# Mutations in a nanobody designed against an acyl-CoA thioester hydrolase

The target was an acyl-CoA thioester hydrolase from Alphaproteobacteria.

Target sequence: MTGPVSFETARLTRRVAQPGDIDALGHVNNAVYVTWVQDAGVEHWFAVAPDAVKARVHWVCLRHEVDYREPVLEGEEVEVRTWLGRVSGPRFDRHVDVRKPGAKRFSCRAVTTWLMLESATGRPLRVGDDVLEAFGLVPSGHRV

Starting nanobody (VHH), numbered sequentially along the chain: EVQLVESGGGLVQAGGSLRLSCVASGITGGLYFVAWYRQPPGNERDWVATIYGDLEFYADSVKGRFTVSRDNAKNTLYLQMNSLEPEDTATYYCWDQNHPIWGQGTLVTVSS

Predicted complex (target, then binder):
């Protein structure tokens, strides 16, 4: 099992806060963090999912649970860490931690509930071994 | 309500190029999270390319040959297909993942 399941094993990307991310108070707008949270999940999926799986399923967000702590200023770099949590039928939890490099406190931390849908029908579809393999959460060739 | 109409398909020789268009009607937020898929004759639908915001993603089989783009003023998604191969023969579909609907598709046939 090699997939990201913790802060320590998280998939790490980096972003620099842009002028358009900044609100009138001079900090990254709280809604922008939610965009960064969603972007991390979308990037991860497209990076690891086999093309055949991308053809069959897609994801919708049901819920973001978000905490904010340290503000981020224009031009500051952040580390965006994402890892996977609980799978429950068609639902898959994703964690994201946004913080400045070396910071002991996060700027934004989220848990997002993603719902997997079958693309052909639009109906919820139980998360299967092909998706779990894509994320490295079960060994390759694992079958029920 | 939302309708996607693909066009620009046809018969082309291997090595050739085509530009596909997908006109969306009934949308109000522009083309933010959109994709191209294709279905080869007698086979399952394959994913080709996705635009998500400012990001583009491509299937391995088309990287470097196909380019996805959009014009939100015209509510139109494009697929520029270069260096076409017989394996690219398929009906091509556009898809708006925020409004998961399918159009009728446009047939591309690549002869050797």
């Amino acid at each position: 099992m090699t997939g990201p399941v913790s802060f320590e094993t998280a998939r790490l990307t980096r972003r620099v806060a842009q002028p358009g991310d900044i609100d009138a108070l001079g900090h990254v707008n709280n809604a922008v963090y939610v965009t960064w949270v969603q972007d991390a999940g979308v990037e991860h999926w497209f990076a690891v999912a086999p093309d055949a799986v991308k053809a069959r399923v897609h994801w919708v967000c049901l819920r973001h649970e978000v905490d904010y702590r340290e503000p981020v200023l224009e031009g500051e770099e952040v580390e965006v860490r994402t890892w996977l949590g609980r799978v429950s039928g068609p639902r898959f939890d994703r964690h994201v931690d946004v913080r400045k490099p070396g910071a002991k406190r996060f700027s934004c931390r989220a848990v997002t509930t993603w719902l997997m849908l079958e693309s052909a029908t639009g109906r919820p579809l139980r998360v299967g071994d092909d998706v779990l393999e894509a994320f490295g959460l079960v060994p390759s060739g694992h079958r029920v | 309500e939302v309708q996607l109409v693909e066009s620009g398909g046809g018969l082309v020789q291997a090595g050739g190029s085509l530009r596909l268009s997908c006109v969306a009607s009934g949308i109000t937020g522009g083309l933010y999270f959109v994709a191209w898929y294709r279905q080869p004759p007698g086979n399952e639908r394959d994913w080709v390319a996705t635009i998500y915001g400012d990001l583009e993603f491509y299937a391995d089989s088309v990287k470097g040959r196909f380019t996805v783009s959009r014009d939100n003023a015209k509510n139109t998604l494009y697929l520029q297909m270069n260096s076409l191969e017989p394996e690219d023969t398929a009906t091509y579909y556009c898809w708006d993942q925020n409004h998961p609907i399918w159009g009728q598709g446009t047939l591309v046939t690549v002869s050797s």

All structures and outcomes described here were predicted by computation, and none was tested experimentally.

## Round 1: F33W and F57Y

Were the binder to take on F33W in CDR1 and F57Y in CDR2, the predicted result would be a large improvement in binding. The starting design had no reliable placement on the target, whereas the mutant settled with Trp33 against target Val42 and Tyr57 against target Phe46. The larger indole and the added hydroxyl may have helped seat the binder on this hydrophobic helical patch, although their effects were not separated. The double mutant became the parent.

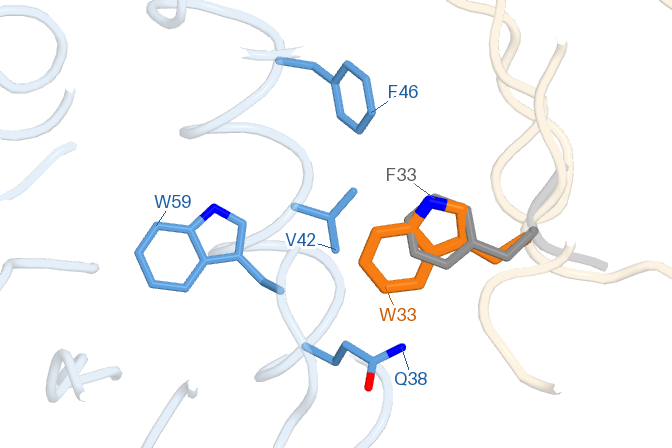
F33W near target Gln38, Val42, Phe46 and Trp59, with the old side chain in gray, the new one in orange and target residues in blue. Only one of the repeated predictions is pictured each time, with dashes for its possible hydrogen bonds; some don't hold up in repeat predictions, and the text doesn't count them.

## Round 2: Y52M and Q97W

Against the parent, Y52M in CDR2 with Q97W in CDR3 lost heavily on predicted binding. Binder Tyr52 had hydrogen-bonded to target Gln38 and Asp39 while resting against Asp39 and Val42, and binder Gln97 had hydrogen-bonded to the backbone of target Trp59. The mutant could not be placed reliably, plausibly because methionine lacks the hydroxyl and tryptophan the amide suited to those bonds. Neither mutation was kept.

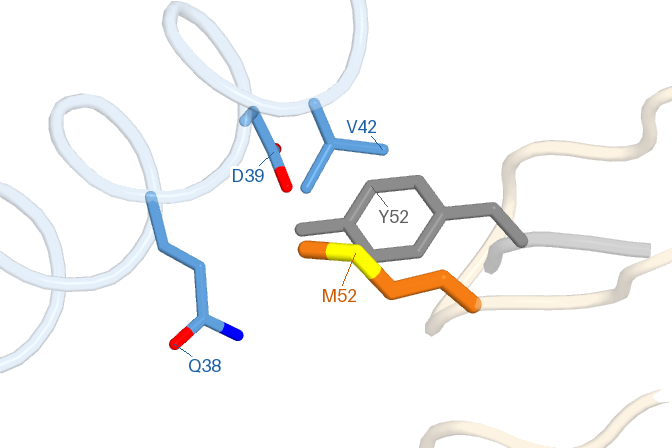
Y52M beside target Gln38, Asp39 and Val42.

## Round 3: W33Y

W33Y greatly weakened predicted affinity for the target. The parent's Trp33 had lain against target Val42, and with tyrosine there the complex was no longer well defined. An aromatic ring alone was apparently insufficient, perhaps because a phenol covers less nonpolar surface than an indole. Trp33 was retained.

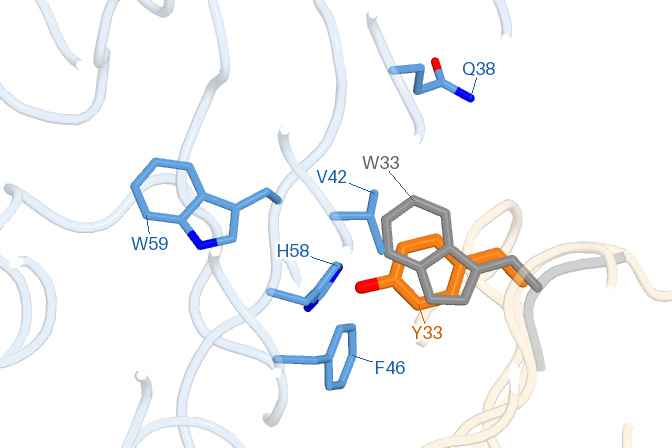
W33Y with target Gln38, Val42, Phe46, His58 and Trp59.

## Round 4: A59I

When placed in the parent's CDR2, A59I seemed highly unfavorable to modelled binding. Binder Ala59 had only grazed target Asp51, yet the isoleucine variant had no clear binding mode. A branched hydrophobic side chain may have crowded the carboxylate or disturbed the binder's own loop. The parent was unchanged.

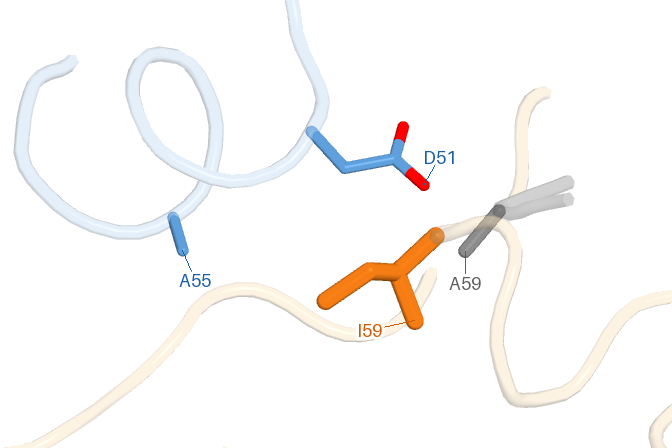
A59I near target Asp51 and Ala55.

## Round 5: Y57M

Under Y57M, computed binding to the target was far worse. Binder Tyr57 had rested on target Phe46, and replacing it left the binder without a dependable orientation. Methionine is hydrophobic but flexible, so the shape of the tyrosine probably mattered beyond its nonpolar character. Tyr57 stayed.

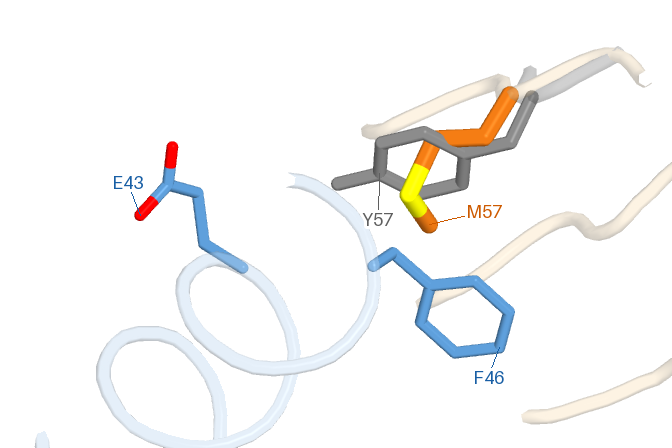
Y57M beside target Glu43 and Phe46.

## Round 6: Y32H and T50A

The binder was changed by Y32H in CDR1 and T50A in CDR2, and a severe impairment of predicted binding followed. Its Tyr32 had brushed target Thr35 and Asp39, while its Thr50 had sat against target Phe46. No convincing complex emerged for the mutant. Shortening Thr50 may have left a gap beside Phe46, but a contribution from the histidine could not be excluded. Both mutations were dropped.

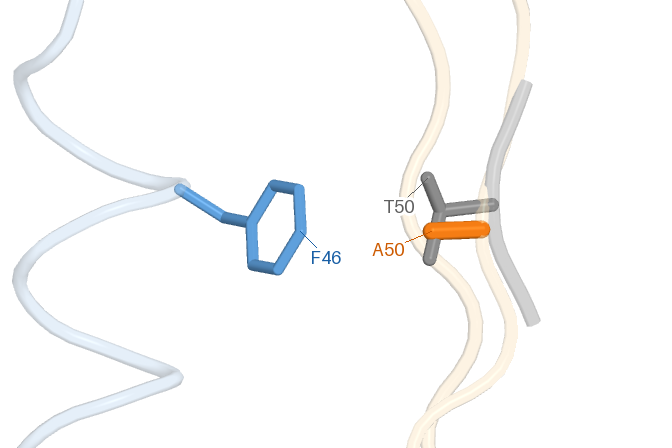
T50A next to target Phe46.

## Round 7: W33Y and H99Y

Were the parent to acquire W33Y together with H99Y in CDR3, a large loss of binding would be expected. Binder Tyr33 gave up the packing of Trp33 on target Val42 and only skimmed Phe46, His58 and Trp59. Binder position 99 made no lasting contact with either side chain.

Elsewhere, binder Tyr52 lost its hydrogen bond and packing with target Asp39, and binder Gln97 lost its bond to the target Trp59 backbone. New packing of binder Tyr52, Tyr57 and Gln97 against target Gln38, Val42 and Val60, respectively, did not compensate. This suggested that the binder had shifted at the expense of its polar anchors, and the pair was not kept.

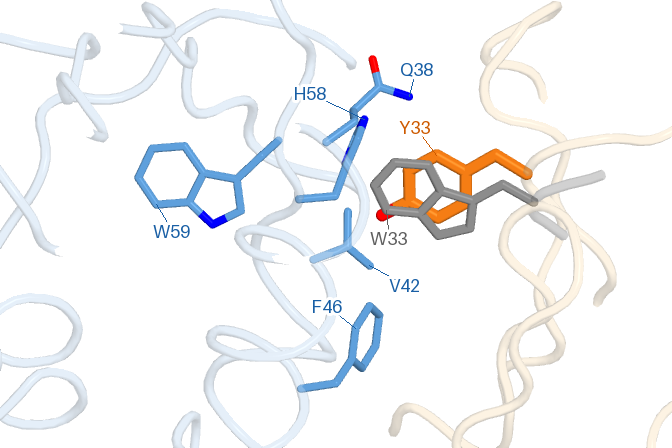
W33Y among target Gln38, Val42, Phe46, His58 and Trp59.

## Round 8: A59R

Compared with the parent, A59R lost by a wide margin on predicted binding. Binder Ala59 lay just within reach of target Asp51, so arginine could in principle have formed a salt bridge, but the mutant found no settled position. As with isoleucine, the added bulk may have been hard to accommodate. Ala59 was retained.

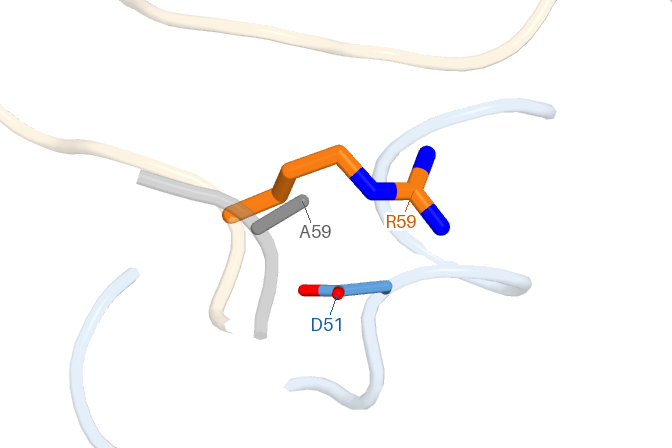
A59R near target Asp51.

## Round 9: Y57F and A59F

Y57F with A59F sharply reduced computed affinity. The contact of binder Tyr57 with target Phe46 and the light touch of binder Ala59 on target Asp51 gave way to an uncertain arrangement. Phenylalanine preserved the ring at position 57, so the missing hydroxyl, the bulk at position 59 or both could have been responsible. The parent stood.

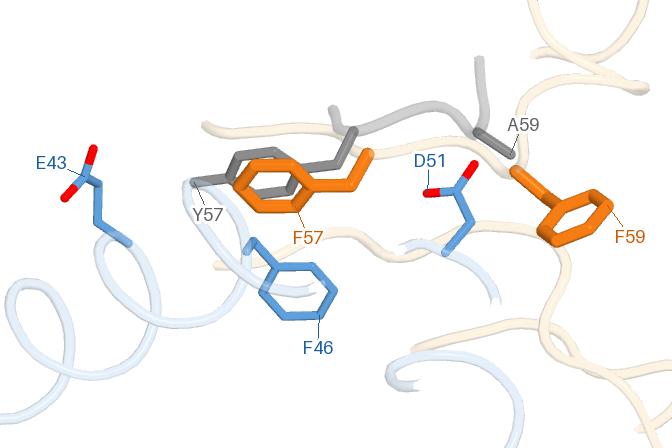
Y57F and A59F with target Glu43, Phe46 and Asp51.

## Round 10: Y57W and A59E

Introduced into the parent, Y57W and A59E appeared strongly unfavorable to predicted binding. The mutant had no trustworthy placement. An indole may have been too large for the space that binder Tyr57 filled beside target Phe46, and glutamate in place of binder Ala59 would have brought both bulk and a like charge toward target Asp51. Neither was carried forward.

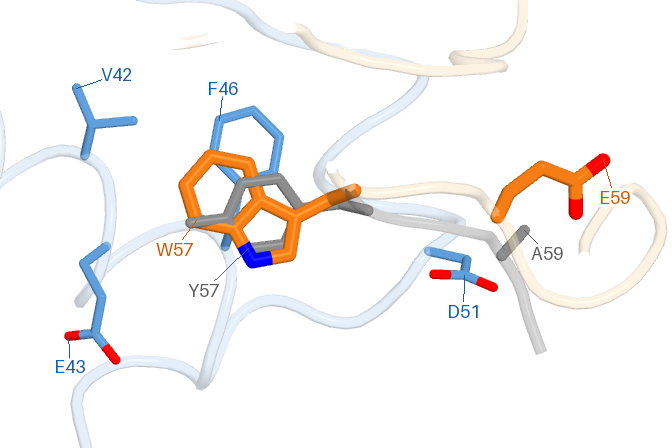
Y57W and A59E with target Val42, Glu43, Phe46 and Asp51.

## Round 11: Y57L and Q97Y

With Y57L and Q97Y, modelled binding was much worse. The pair removed the aromatic ring that met target Phe46 and the glutamine that bonded to the target Trp59 backbone, and no well-defined complex remained. Leucine cannot offer a flat ring face, and tyrosine may have been too bulky to approach the strand as glutamine did. The parent was kept.

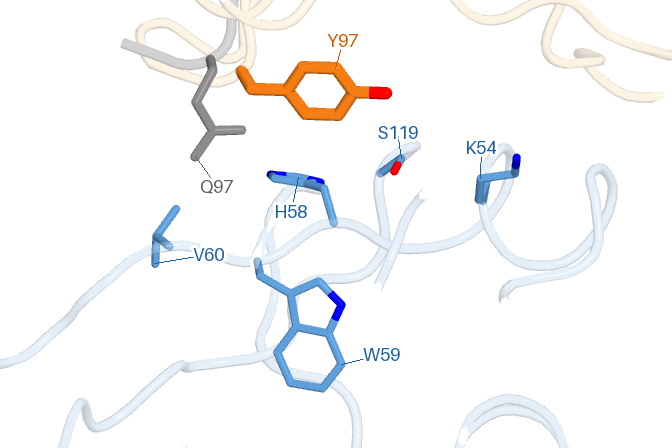
Q97Y near target Lys54, His58, Trp59, Val60 and Ser119.

## Round 12: Y57M and Q97V

The binder received Y57M and Q97V, and the predicted consequence was a major impairment of binding. Its position became uncertain, with no assured contact to target Phe46 or the Trp59 backbone. Y57M had already been very damaging alone, so this round revealed little about valine, although that side chain cannot hydrogen-bond. Both mutations were discarded.

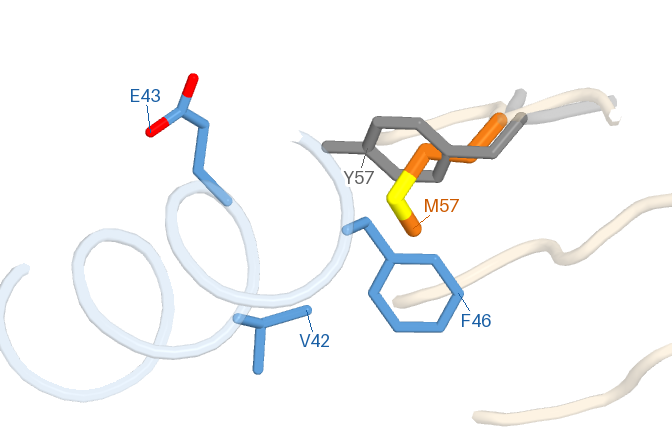
Y57M beside target Val42, Glu43 and Phe46.

## Round 13: Q97N

Were the binder to carry Q97N, the expected result would be a large gain in binding. Binder Asn97 hydrogen-bonded to the backbone of target Trp59 just as Gln97 had, so the contact itself did not explain the gain. Asparagine keeps the amide on a side chain one methylene shorter, which may have let CDR3 sit closer to the strand or lose less flexibility on binding. This variant became the parent.

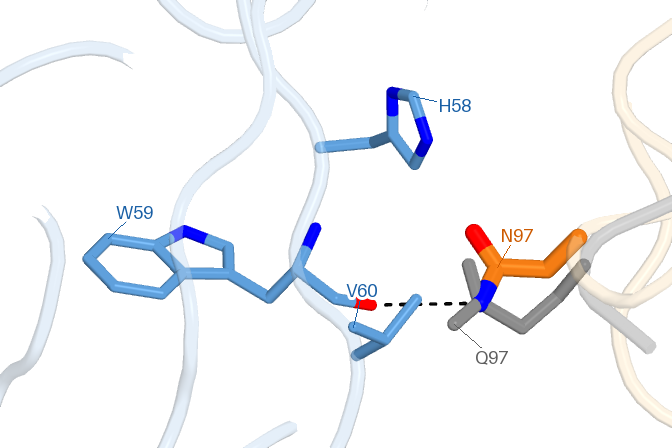
Q97N alongside target His58, Trp59 and Val60.

## Round 14: Y52S and Y57R

Against the new parent, Y52S with Y57R fell far behind on computed binding. Binder Tyr52 had hydrogen-bonded to target Gln38 and Asp39 and lain against both and Val42, while binder Tyr57 met target Phe46. The mutant lacked a clear binding mode. Serine probably could not carry its hydroxyl far enough, and arginine would have put a charge beside a hydrophobic ring. Neither mutation was adopted.

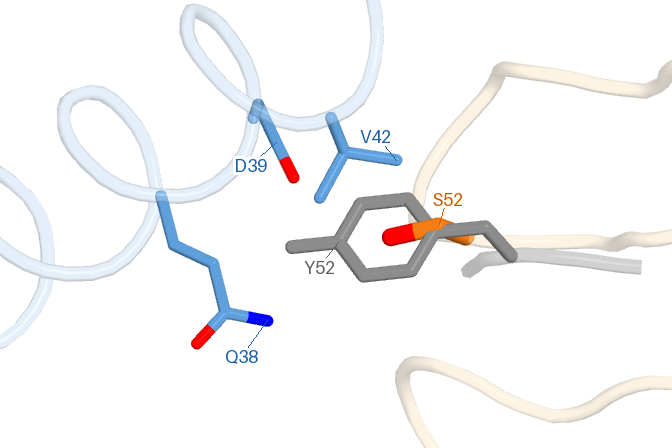
Y52S beside target Gln38, Asp39 and Val42.

## Round 15: W33Y and H99Y

W33Y and H99Y, now in the Asn97 background, greatly lowered predicted affinity. In this parent, Trp33 contacted target Trp114 as well as Val42, while binder His99 still had no consistent partner. The mutant could not be positioned with confidence. Given the result for W33Y alone, loss of the indole was the likelier cause, and the parent was retained.

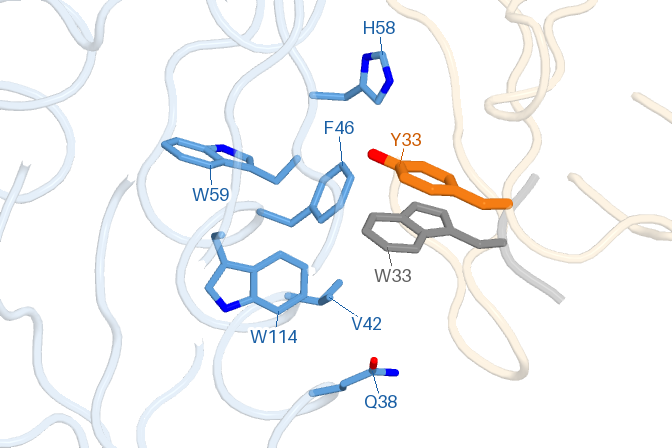
W33Y with target Gln38, Val42, Phe46, His58, Trp59 and Trp114.

## Round 16: E56L and P100L

Placed in the parent, E56L in CDR2 and P100L in CDR3 seemed favorable to modelled binding. Binder Pro100 had made no persistent contact, whereas Leu100 nestled against target Val60 and Leu117. Binder position 56 had no regular partner before or after. The added hydrophobic packing on the target's strands was a plausible source of the gain, but neither mutation was tested alone. Both were carried into the parent.

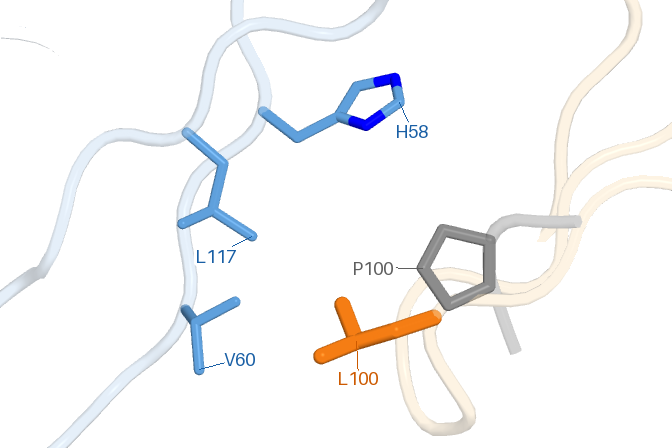
P100L near target His58, Val60 and Leu117.

## Round 17: N97G

Under N97G, predicted binding was far poorer. Binder Asn97 had hydrogen-bonded to the target Trp59 backbone, and the glycine variant had no reliable placement. Removing the side chain probably cost that anchor and may also have loosened CDR3. Asn97 was kept.

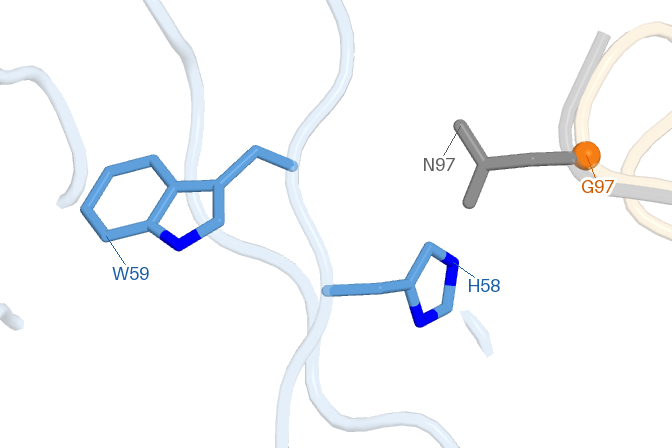
N97G beside target His58 and Trp59.

## Final design and what the target favors

The best design came from round 16 and carried F33W, E56L, F57Y, Q97N and P100L. It was predicted to bind far better than the starting nanobody, through a confidently modelled interface.

Final sequence: EVQLVESGGGLVQAGGSLRLSCVASGITGGLYWVAWYRQPPGNERDWVATIYGDLLYYADSVKGRFTVSRDNAKNTLYLQMNSLEPEDTATYYCWDNNHLIWGQGTLVTVSS

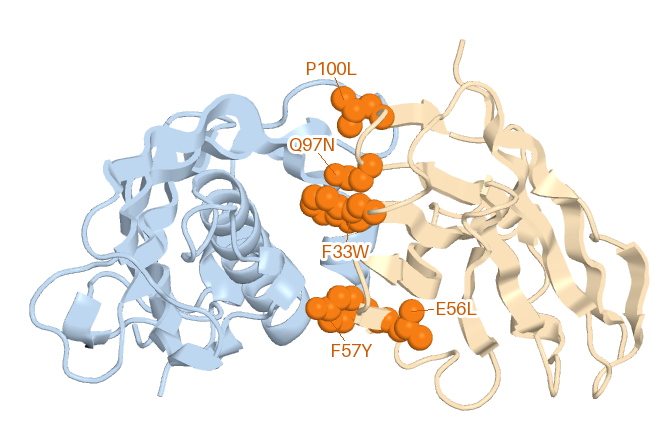
The whole final complex, with the target in pale blue, the binder in pale orange and the side chains that differ from the start as orange spheres.

On the target's helical surface, the predictions favored specific aromatic residues in the binder: tryptophan at 33 against Val42 and Trp114, tyrosine at 52 bonding to Gln38 and Asp39 while covering Val42, and tyrosine at 57, which shared Phe46 with binder Thr50. On the target's strands, they favored a short amide at binder position 97 for the Trp59 backbone and, with less direct support, leucine at 100 for Val60 and Leu117.

The binder's framework also formed part of the interface, although it was never varied. Its Trp47 lay against target Phe46, Asp51, Lys54 and Ala55, and its Tyr37 hydrogen-bonded to target His58. Binder Trp95 and Trp102 both contacted that histidine, with Trp102 also reaching target Ser119. Binder Asp60 made a backbone hydrogen bond to target Asp51 despite their like charges.

The predictions disfavored tyrosine at binder position 33, methionine at 57, glycine at 97 and larger replacements for Ala59, even one with a charge complementary to target Asp51. Replacements of binder Tyr32, Thr50 or Tyr52, other substitutes for Tyr57, and aromatic or branched hydrophobic residues at 97 also fared poorly, but were tested only alongside a second mutation. Overall, the predictions favored a binder that fits aromatic side chains to the helix, anchors an asparagine to the strand backbone and keeps position 59 small.